The target was a hemerythrin domain-containing protein from Sphingomonas. Its site combined an arginine-rich helical surface with a loop near the C-terminus, and the binder was an antibody Fv.

Target sequence: MDDRGAFERLAEHQRKILGILDDAEALALHGTADDAYCVGQKRWELLRAVTNYQYHKHAEVFDPMIARGMPDQIRKAKELKANCTKLGNEFRAYVARWTQSGVCDWQVYKPEALELIKAMRLHMAREARAIAMLMGETAYTRPIALAV

Starting design: VH: EVKLHQSGAELVNPGASVKISCKAPGYTSTDLNIEWVKQRPGHGLEWIGEIYLDEGFTNYNEKFKDKATFTADTSSNTAYMQLSSLTSDDSAVYYCAKDQAIYWGQGTTVTVSS VL: DIELTQSPSSMYASLGERVTITCKASQDVHKRLNWFQQKPGKSPKTLIYHATKLMDGVPSRFSGSGSGQDYSLIISSLEFEDMGIYYCLQAEYIPETFGGGTKLELK

Predicted complex (target, then binder):
């Protein structure tokens, strides 16, 4: 198995998501309720990218490790997979709520969006390091690209 | 405002070890990394590696994996770098940094006596 | 390791002059490229991060541009306090790597 190739594929997903988060943050900081359409487009773009990343994490890292890993690796992979699934569901609920209600009150939307973006960046950074640790017995370095 | 504070200058004997500290006061984050960079007089800069204090996750530049060891004390937001088996090539200014080398400490001069 | 080639290695410039310093990476670093200034005997001071983003407190005469492998630092109107050595660094790949520096001296 080409573990460097797997890391680079995961990094491509991470960079795409971080780019969308940067755009979403700029809209939240500098926009107004008049930007609701652009905000909605970024939410859908983010949902697609997060969903694709989740699929590849499970298929390329978590599920293989659960099937063939050492006991500590299996335990950690299960924890990471469960947390990934939980946060994915919370994000889908966030998307559903704001798609249904629209951006009617920017004073409510802005702080919630900024907090979500902050949480997603932190989660992605910590998760990427945990994935590197799981795969490090096969001579990986930590992935780059999950910075502020 | 980010402020990284490093321990003071060190004069050490060849073959000894030295331990440099880097404290990041004013942070409330549990996602704190500290990076280490070497600068020799008249030379460029070299990234030694990093540690994430909460997780203990480390990355080392292969050039320094047998020279440097990182540890941390998360309760005080302090990272440490130990340099072992010191030679004259280890005489340098060592910086700590964070967030992909965006924020820098003041530097710690290590001089290995000749 | 990613090589960063800085140009020029040194230069003299006059007050008010527009200065451009370039940094070429040996591969795509995905805009994870920073610029910092170092004055003699002092620690580095980051000016630009993520290729184009200006650090708080850095004068607006500083700007960054570029993507992929090619990046530039621009000083629109040189001031006396801008003397020093300028470095680029990439933080996309481990190990992080630095350019060779550009020594900027006032005439």
């Amino acid at each position: 198995m080409d573990d460097r190739g797997a890391f680079e594929r995961l990094a491509e997903h991470q960079r795409k998501i971080l780019g969308i988060l940067d755009d979403a943050e700029a809209l939240a900081l500098h926009g107004t309720a008049d930007d609701a359409y652009c905000v909605g487009q970024k939410r859908w773009e983010l949902l697609r990218a997060v969903t694709n990343y989740q699929y590849h994490k499970h298929a390329e890292v978590f599920d293989p490790m659960i099937a063939r890993g050492m006991p500590d690796q299996i335990r950690k992979a299960k924890e990471l997979k469960a947390n990934c699934t939980k946060l994915g569901n919370e994000f889908r609920a966030y998307v559903a709520r704001w798609t249904q209600s629209g951006v009617c009150d920017w004073q409510v939307y802005k702080p919630e969006a900024l907090e979500l973006i902050k949480a997603m960046r932190l989660h992605m950074a910590r998760e990427a390091r945990a994935i590197a640790m799981l795969m490090g017995e096969t001579a990986y370095t930590r992935p780059i690209a999950l910075a502020v | 405002e980010v402020k990284l504070h490093q321990s003071g200058a060190e004069l050490v004997n060849p073959g000894a070890s030295v331990k440099i500290s880097c404290k990041a006061p004013g942070y409330t984050s549990t996602d704190l990394n500290i990076e280490w960079v070497k600068q020799r007089p008249g030379h460029g800069l070299e990234w030694i590696g990093e540690i994430y204090l909460d997780e203990g996750f480390t990355n080392y530049n292969e050039k320094f994996k047998d020279k440097a060891t990182f540890t941390a004390d998360t309760s005080s937001n302090t990272a440490y770098m130990q340099l072992s088996s010191l030679t004259s090539d280890d005489s340098a200014v060592y910086y700590c940094a964070k967030d992909q080398a965006i924020y820098w400490g003041q530097g710690t001069t290590v001089t290995v006596s000749s | 390791d990613i090589e960063l080639t800085q140009s020029p290695s040194s230069m003299y410039a006059s007050l008010g002059e527009r200065v451009t310093i370039t940094c070429k990476a040996s591969q795509d670093v995905h805009k994870r490229l920073n610029w910092f200034q170092q004055k003699p005997g002092k620690s580095p001071k980051t000016l630009i991060y993520h290729a184009t983003k200006l650090m708080d407190g850095v004068p607006s005469r500083f700007s960054g541009s570029g993507s992929g492998q090619d990046y530039s630092l621009i000083i629109s109107s040189l001031e006396f306090e801008d003397m020093g050595i300028y470095y680029c660094l990439q933080a996309e790949y481990i190990p992080e790597t630095f350019g060779g520096g550009t020594k900027l001296e006032l005439k």

All structures and binding effects here were computed, not measured, and may be mistaken. Binder residues are marked VH or VL and numbered sequentially along each chain; unmarked residues belong to the target. The parent means the best design at that point.

## Variant 1: VH E50R + VH Q100E

VH E50 formed a salt bridge with R142, while VH Q100 only grazed I144 and A145. The variant was a better predicted binder and became the parent. In a shifted pose, VH E100 rested against A145 and VH R50 brushed P143. These contacts did not explain why giving up a salt bridge paid off.

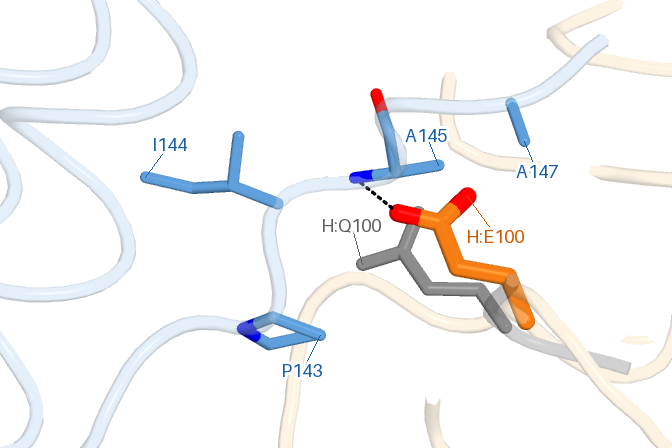
VH Q100E near P143, I144, A145 and A147, with the old side chain gray, the new one orange and target residues blue. Throughout, dashed lines are the polar contacts of just the one model drawn; only those that persist from model to model count as bonds in the text.

## Variant 2: VH Y52M + VH F57I

Both aromatic residues lay against R129, and VH F57 also covered A132, M133 and T138. Replacing them was predicted to be very harmful, and no reliable pose emerged. Flat rings probably suited the arginine and its neighbours better than aliphatic chains did.

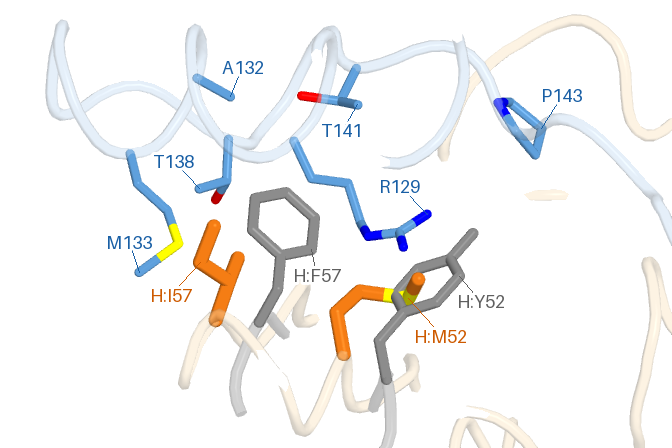
VH Y52M + VH F57I on the parent's pose, near R129, A132, M133 and T138.

## Variant 3: VH Y52K + VL E92F

VH Y52 leaned on R129, and VL E92 formed salt bridges with R15 and R142. This was a much poorer predicted binder, with no dependable placement. Adding a positive charge and removing a negative one likely suited the arginine-rich site badly.

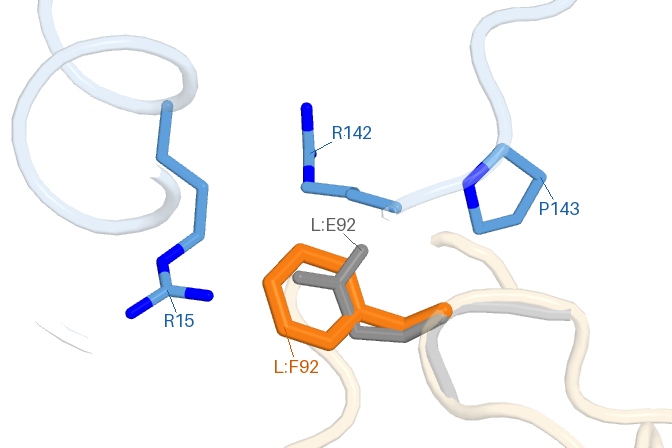
VL E92F on the parent's pose, near R15, R142 and P143.

## Variant 4: VH F57T + VH D99Y

VH F57 covered the patch around M133, whereas VH D99 hardly reached A147. The pair was predicted to be very harmful and left the pose uncertain. Threonine may have been too small and polar to replace the ring.

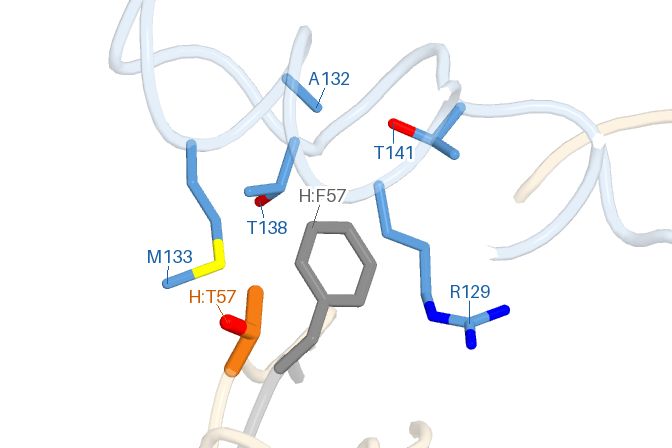
VH F57T on the parent's pose, near R129, A132, M133 and T138.

## Variant 5: VH E55Q + VL R32D

VH E55 paired with the charge of R129, and VL R32 skimmed L18. The result was a far poorer predicted binder that could not be placed reliably. Glutamine keeps glutamate's shape without its charge, so a lost salt bridge was one plausible cause.

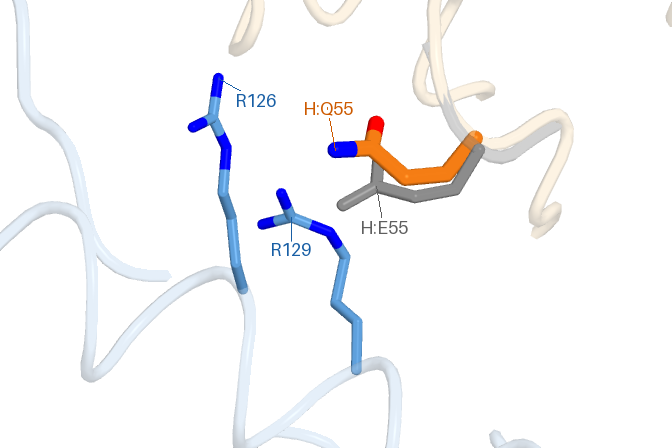
VH E55Q on the parent's pose, near R126 and R129.

## Variant 6: VH Y52L + VH D54Y

VH Y52 contacted R129, and VH D54 made a salt bridge with R126. Together the edits were predicted to be very harmful. No trustworthy pose remained, perhaps because two neighbouring arginines each lost a partner.

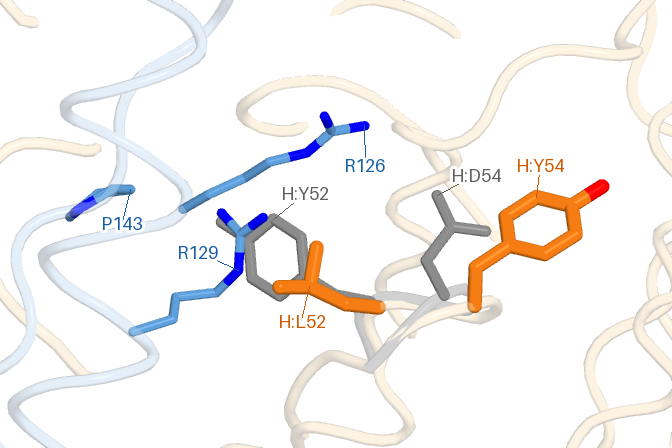
VH Y52L + VH D54Y on the parent's pose, near R126, R129 and P143.

## Variant 7: VH Y52W + VH T58M

VH Y52 sat against R129, while VH T58 lay at the edge of T138. The variant was a much poorer predicted binder. VH W52 kept R129 and reached P143, and VH M58 stayed peripheral. However, VH D54 lost its salt bridge to R126, and VH E100 moved from A145 to P143. The larger ring may have disturbed nearby contacts.

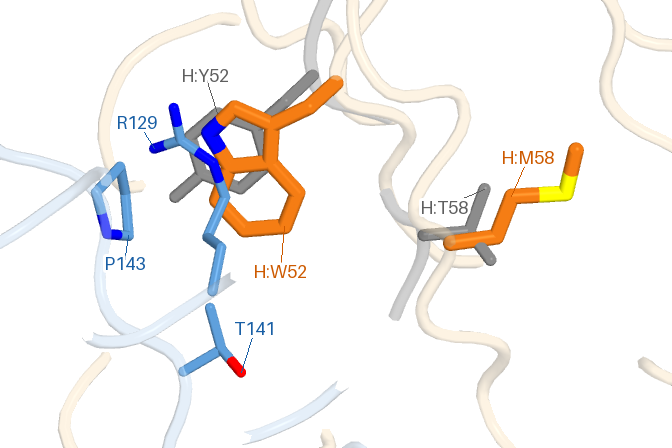
VH Y52W + VH T58M near R129, T141 and P143.

## Variant 8: VH F57W + VL I94A

VH F57 touched R129, A132, M133 and T138, while VL I94 grazed T138 and T141. The combination was predicted to be helpful, and both edits joined those of variant 1 in the new parent.

The pose shifted, setting VH W57 against R129, A130 and M133. VL A94 contacted T141 and made a backbone-to-backbone hydrogen bond with A139. VH D31 gained a hydrogen bond to the A145 backbone, and VH N33 met I144. Alanine may have let the target's loop approach while tryptophan covered the helix, but neither edit was tested alone.

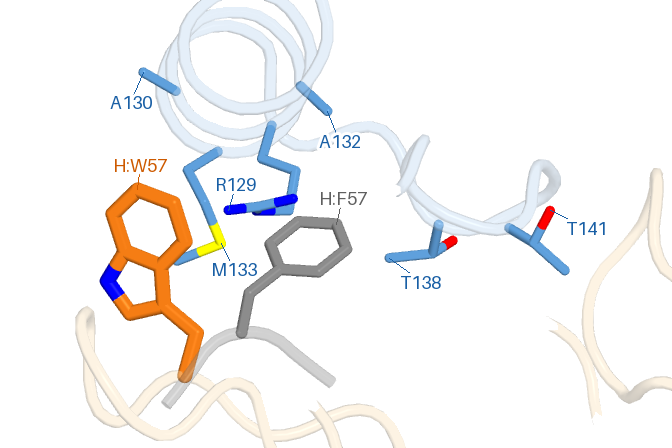
VH F57W near R129, A130, A132 and M133.

## Variant 9: VH D31Q + VH Y52V

VH D31 linked the charge of R129 to the A145 backbone. VH Y52 now touched R129, R142 and I144 and hydrogen-bonded to the R142 backbone. Changing both gave a far poorer predicted binder. In an altered pose, VH Q31 merely brushed L146, and VH V52 kept only R129. The old residues had probably helped hold helix and loop at once.

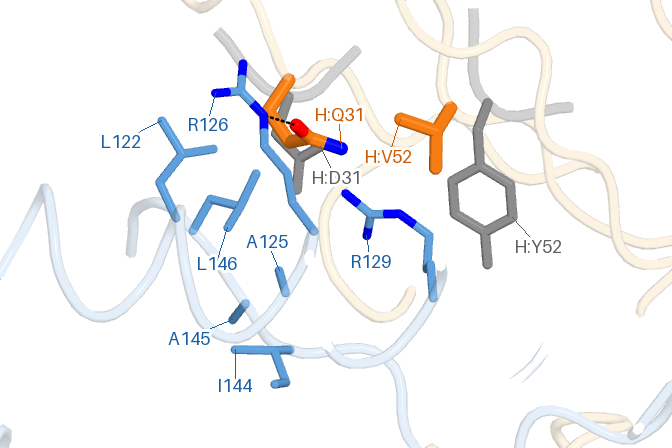
VH D31Q + VH Y52V near L122, R129, I144, A145 and L146.

## Variant 10: VH Y103I + VL A94K

VH Y103 rested on A147 and V148, and VL A94 sat against A139 and T141. These edits were predicted to be very harmful, with no convincing pose. Lysine may have crowded the loop, while isoleucine offered less surface to its hydrophobic end.

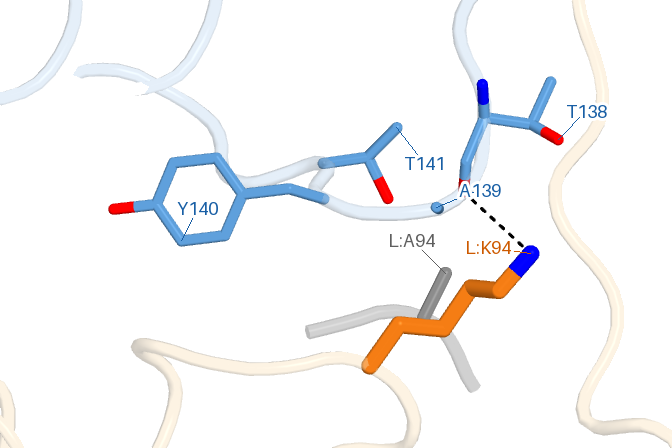
VL A94K near T138, A139, Y140 and T141.

## Variant 11: VH Y52E + VL E92Q

VH Y52 spanned R129, R142 and I144. VL E92 paired with R15 and hydrogen-bonded to T141 through its backbone. The variant was a much poorer predicted binder of uncertain placement. An acid apparently could not stand in for the ring even among arginines, though neutralizing VL E92 could also have been responsible.

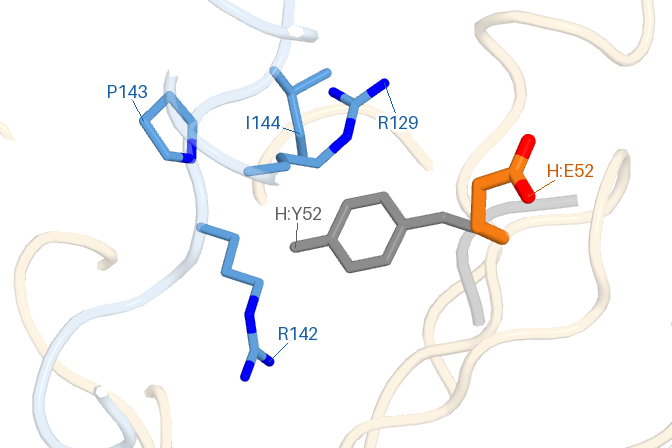
VH Y52E on the parent's pose, near R129, R142, P143 and I144.

## Variant 12: VH T30K + VH I102T

VH T30 had no lasting contact, and VH I102 lay against L146. The pair was predicted to be very harmful. The pose moved, VH T102 lost L146, and VH K30 skirted R126 and R129. VH D31 switched from R129 to R126 and released A145. Charge repulsion and lost hydrophobic contact may both have contributed.

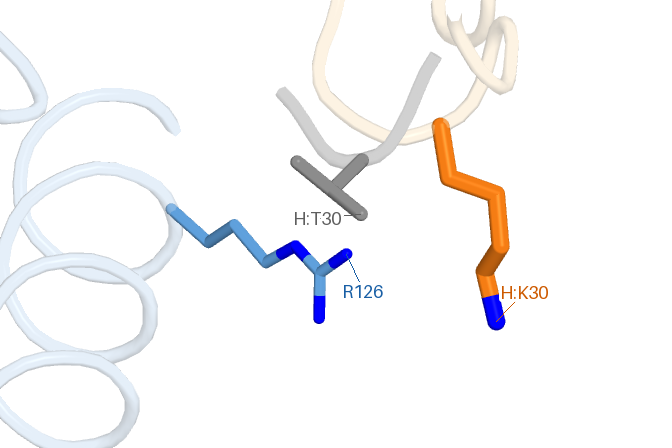
VH T30K near R126, with the parent laid onto the variant's pose.

## Variant 13: VH W57V + VL A94Y

VH W57 covered R129, A130 and M133, while VL A94 bonded to the A139 backbone. A far poorer predicted binder resulted. VH V57 retained only M133, and VL Y94 touched T141 without the A139 bond. This suggested that bulk was useful against the helix but obstructive beside the loop.

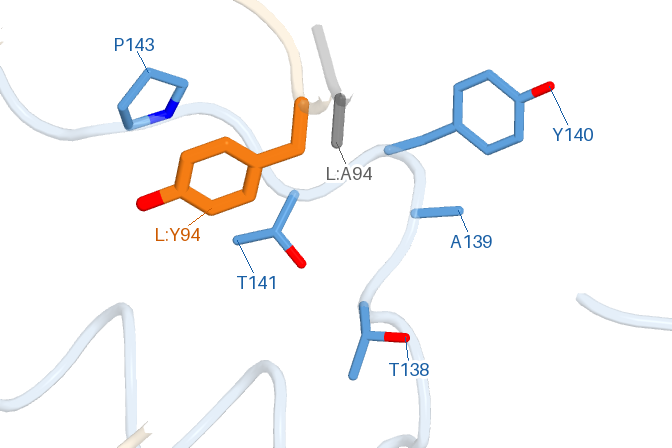
VL A94Y near T138, A139, Y140 and T141.

## Variant 14: VL K53I + VL Y93R

VL K53 formed a salt bridge with D22, and VL Y93 lay against Y140. The edits were predicted to be very harmful. VL I53 scarcely reached E25, VL R93 only grazed E8 and T141, and VL A91 and VL E92 each lost a hydrogen bond to T141. Losing both a charge pair and an aromatic contact probably loosened the hold of VL.

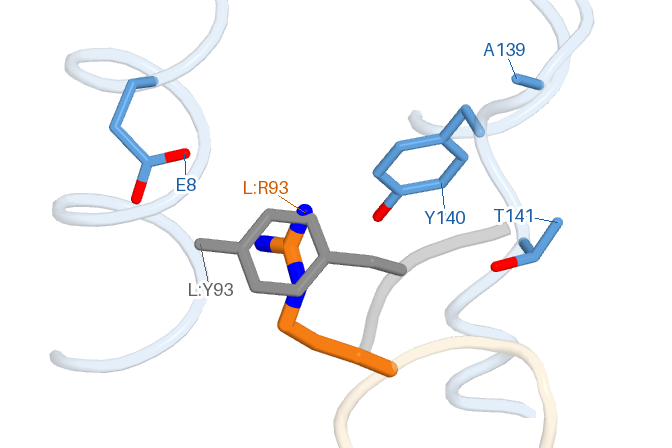
VL Y93R near E8, A139, Y140 and T141.

## Variant 15: VH N33S + VL E92D

VH N33 touched I144, and VL E92 engaged R15 and T141. Shortening both produced a much poorer predicted binder without a reliable pose. Since aspartate preserved the charge, reach likely mattered at one or both positions.

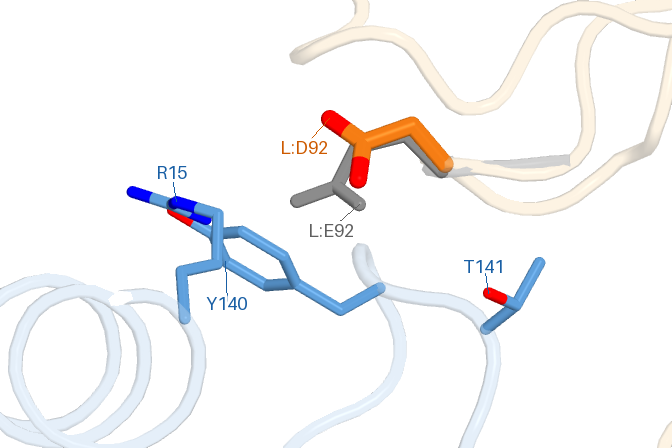
VL E92D on the parent's pose, near R15, Y140 and T141.

## Variant 16: VH N33R + VH R50M

VH N33 and VH R50 both contacted I144. Their replacement was predicted to be very harmful, and the pose was unresolved. Arginine may have been too bulky at VH position 33, but no dependable contacts were available to separate the two effects.

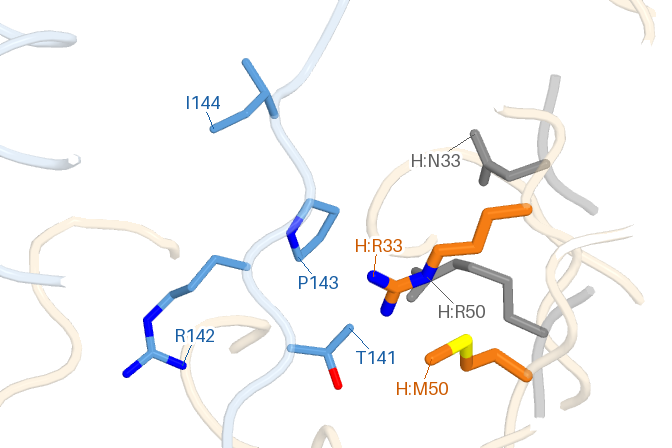
VH N33R + VH R50M near T141, R142, P143 and I144.

## The resulting design

The best design carried VH E50R + VH F57W + VH Q100E + VL I94A, from variants 1 and 8. It was a far better predicted binder than the start, with a confidently modelled interface.

Final design: VH: EVKLHQSGAELVNPGASVKISCKAPGYTSTDLNIEWVKQRPGHGLEWIGRIYLDEGWTNYNEKFKDKATFTADTSSNTAYMQLSSLTSDDSAVYYCAKDEAIYWGQGTTVTVSS VL: DIELTQSPSSMYASLGERVTITCKASQDVHKRLNWFQQKPGKSPKTLIYHATKLMDGVPSRFSGSGSGQDYSLIISSLEFEDMGIYYCLQAEYAPETFGGGTKLELK

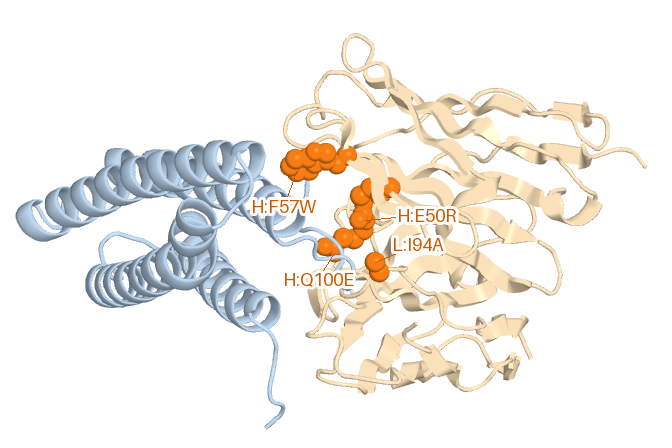
The final complex, with the target pale blue, the binder pale orange and side chains changed from the start as orange spheres.

On the helices, the predictions favored complementary charges: VH D31 and VH E55 at R129, VH D54 at R126, VL E92 at R15, and VL K53 at D22. They also favored tyrosine at VH 52, between helix and loop, and a broad aromatic at VH 57, over R129 and M133.

Along the loop, they favored a small side chain at VL 94, backbone hydrogen bonds to A139 and T141, and VH N33 and VH R50 beside I144. Hydrophobic contact came from VL Y93 at Y140 and from VH I102 and VH Y103 along L146 to V148.

Because every edit came in a pair, the preferences at single positions remained inferences. With that limit, the predictions argued against replacing VH Y52, shrinking VH 57, enlarging VL 94, or removing or shortening the acids that faced the target's arginines.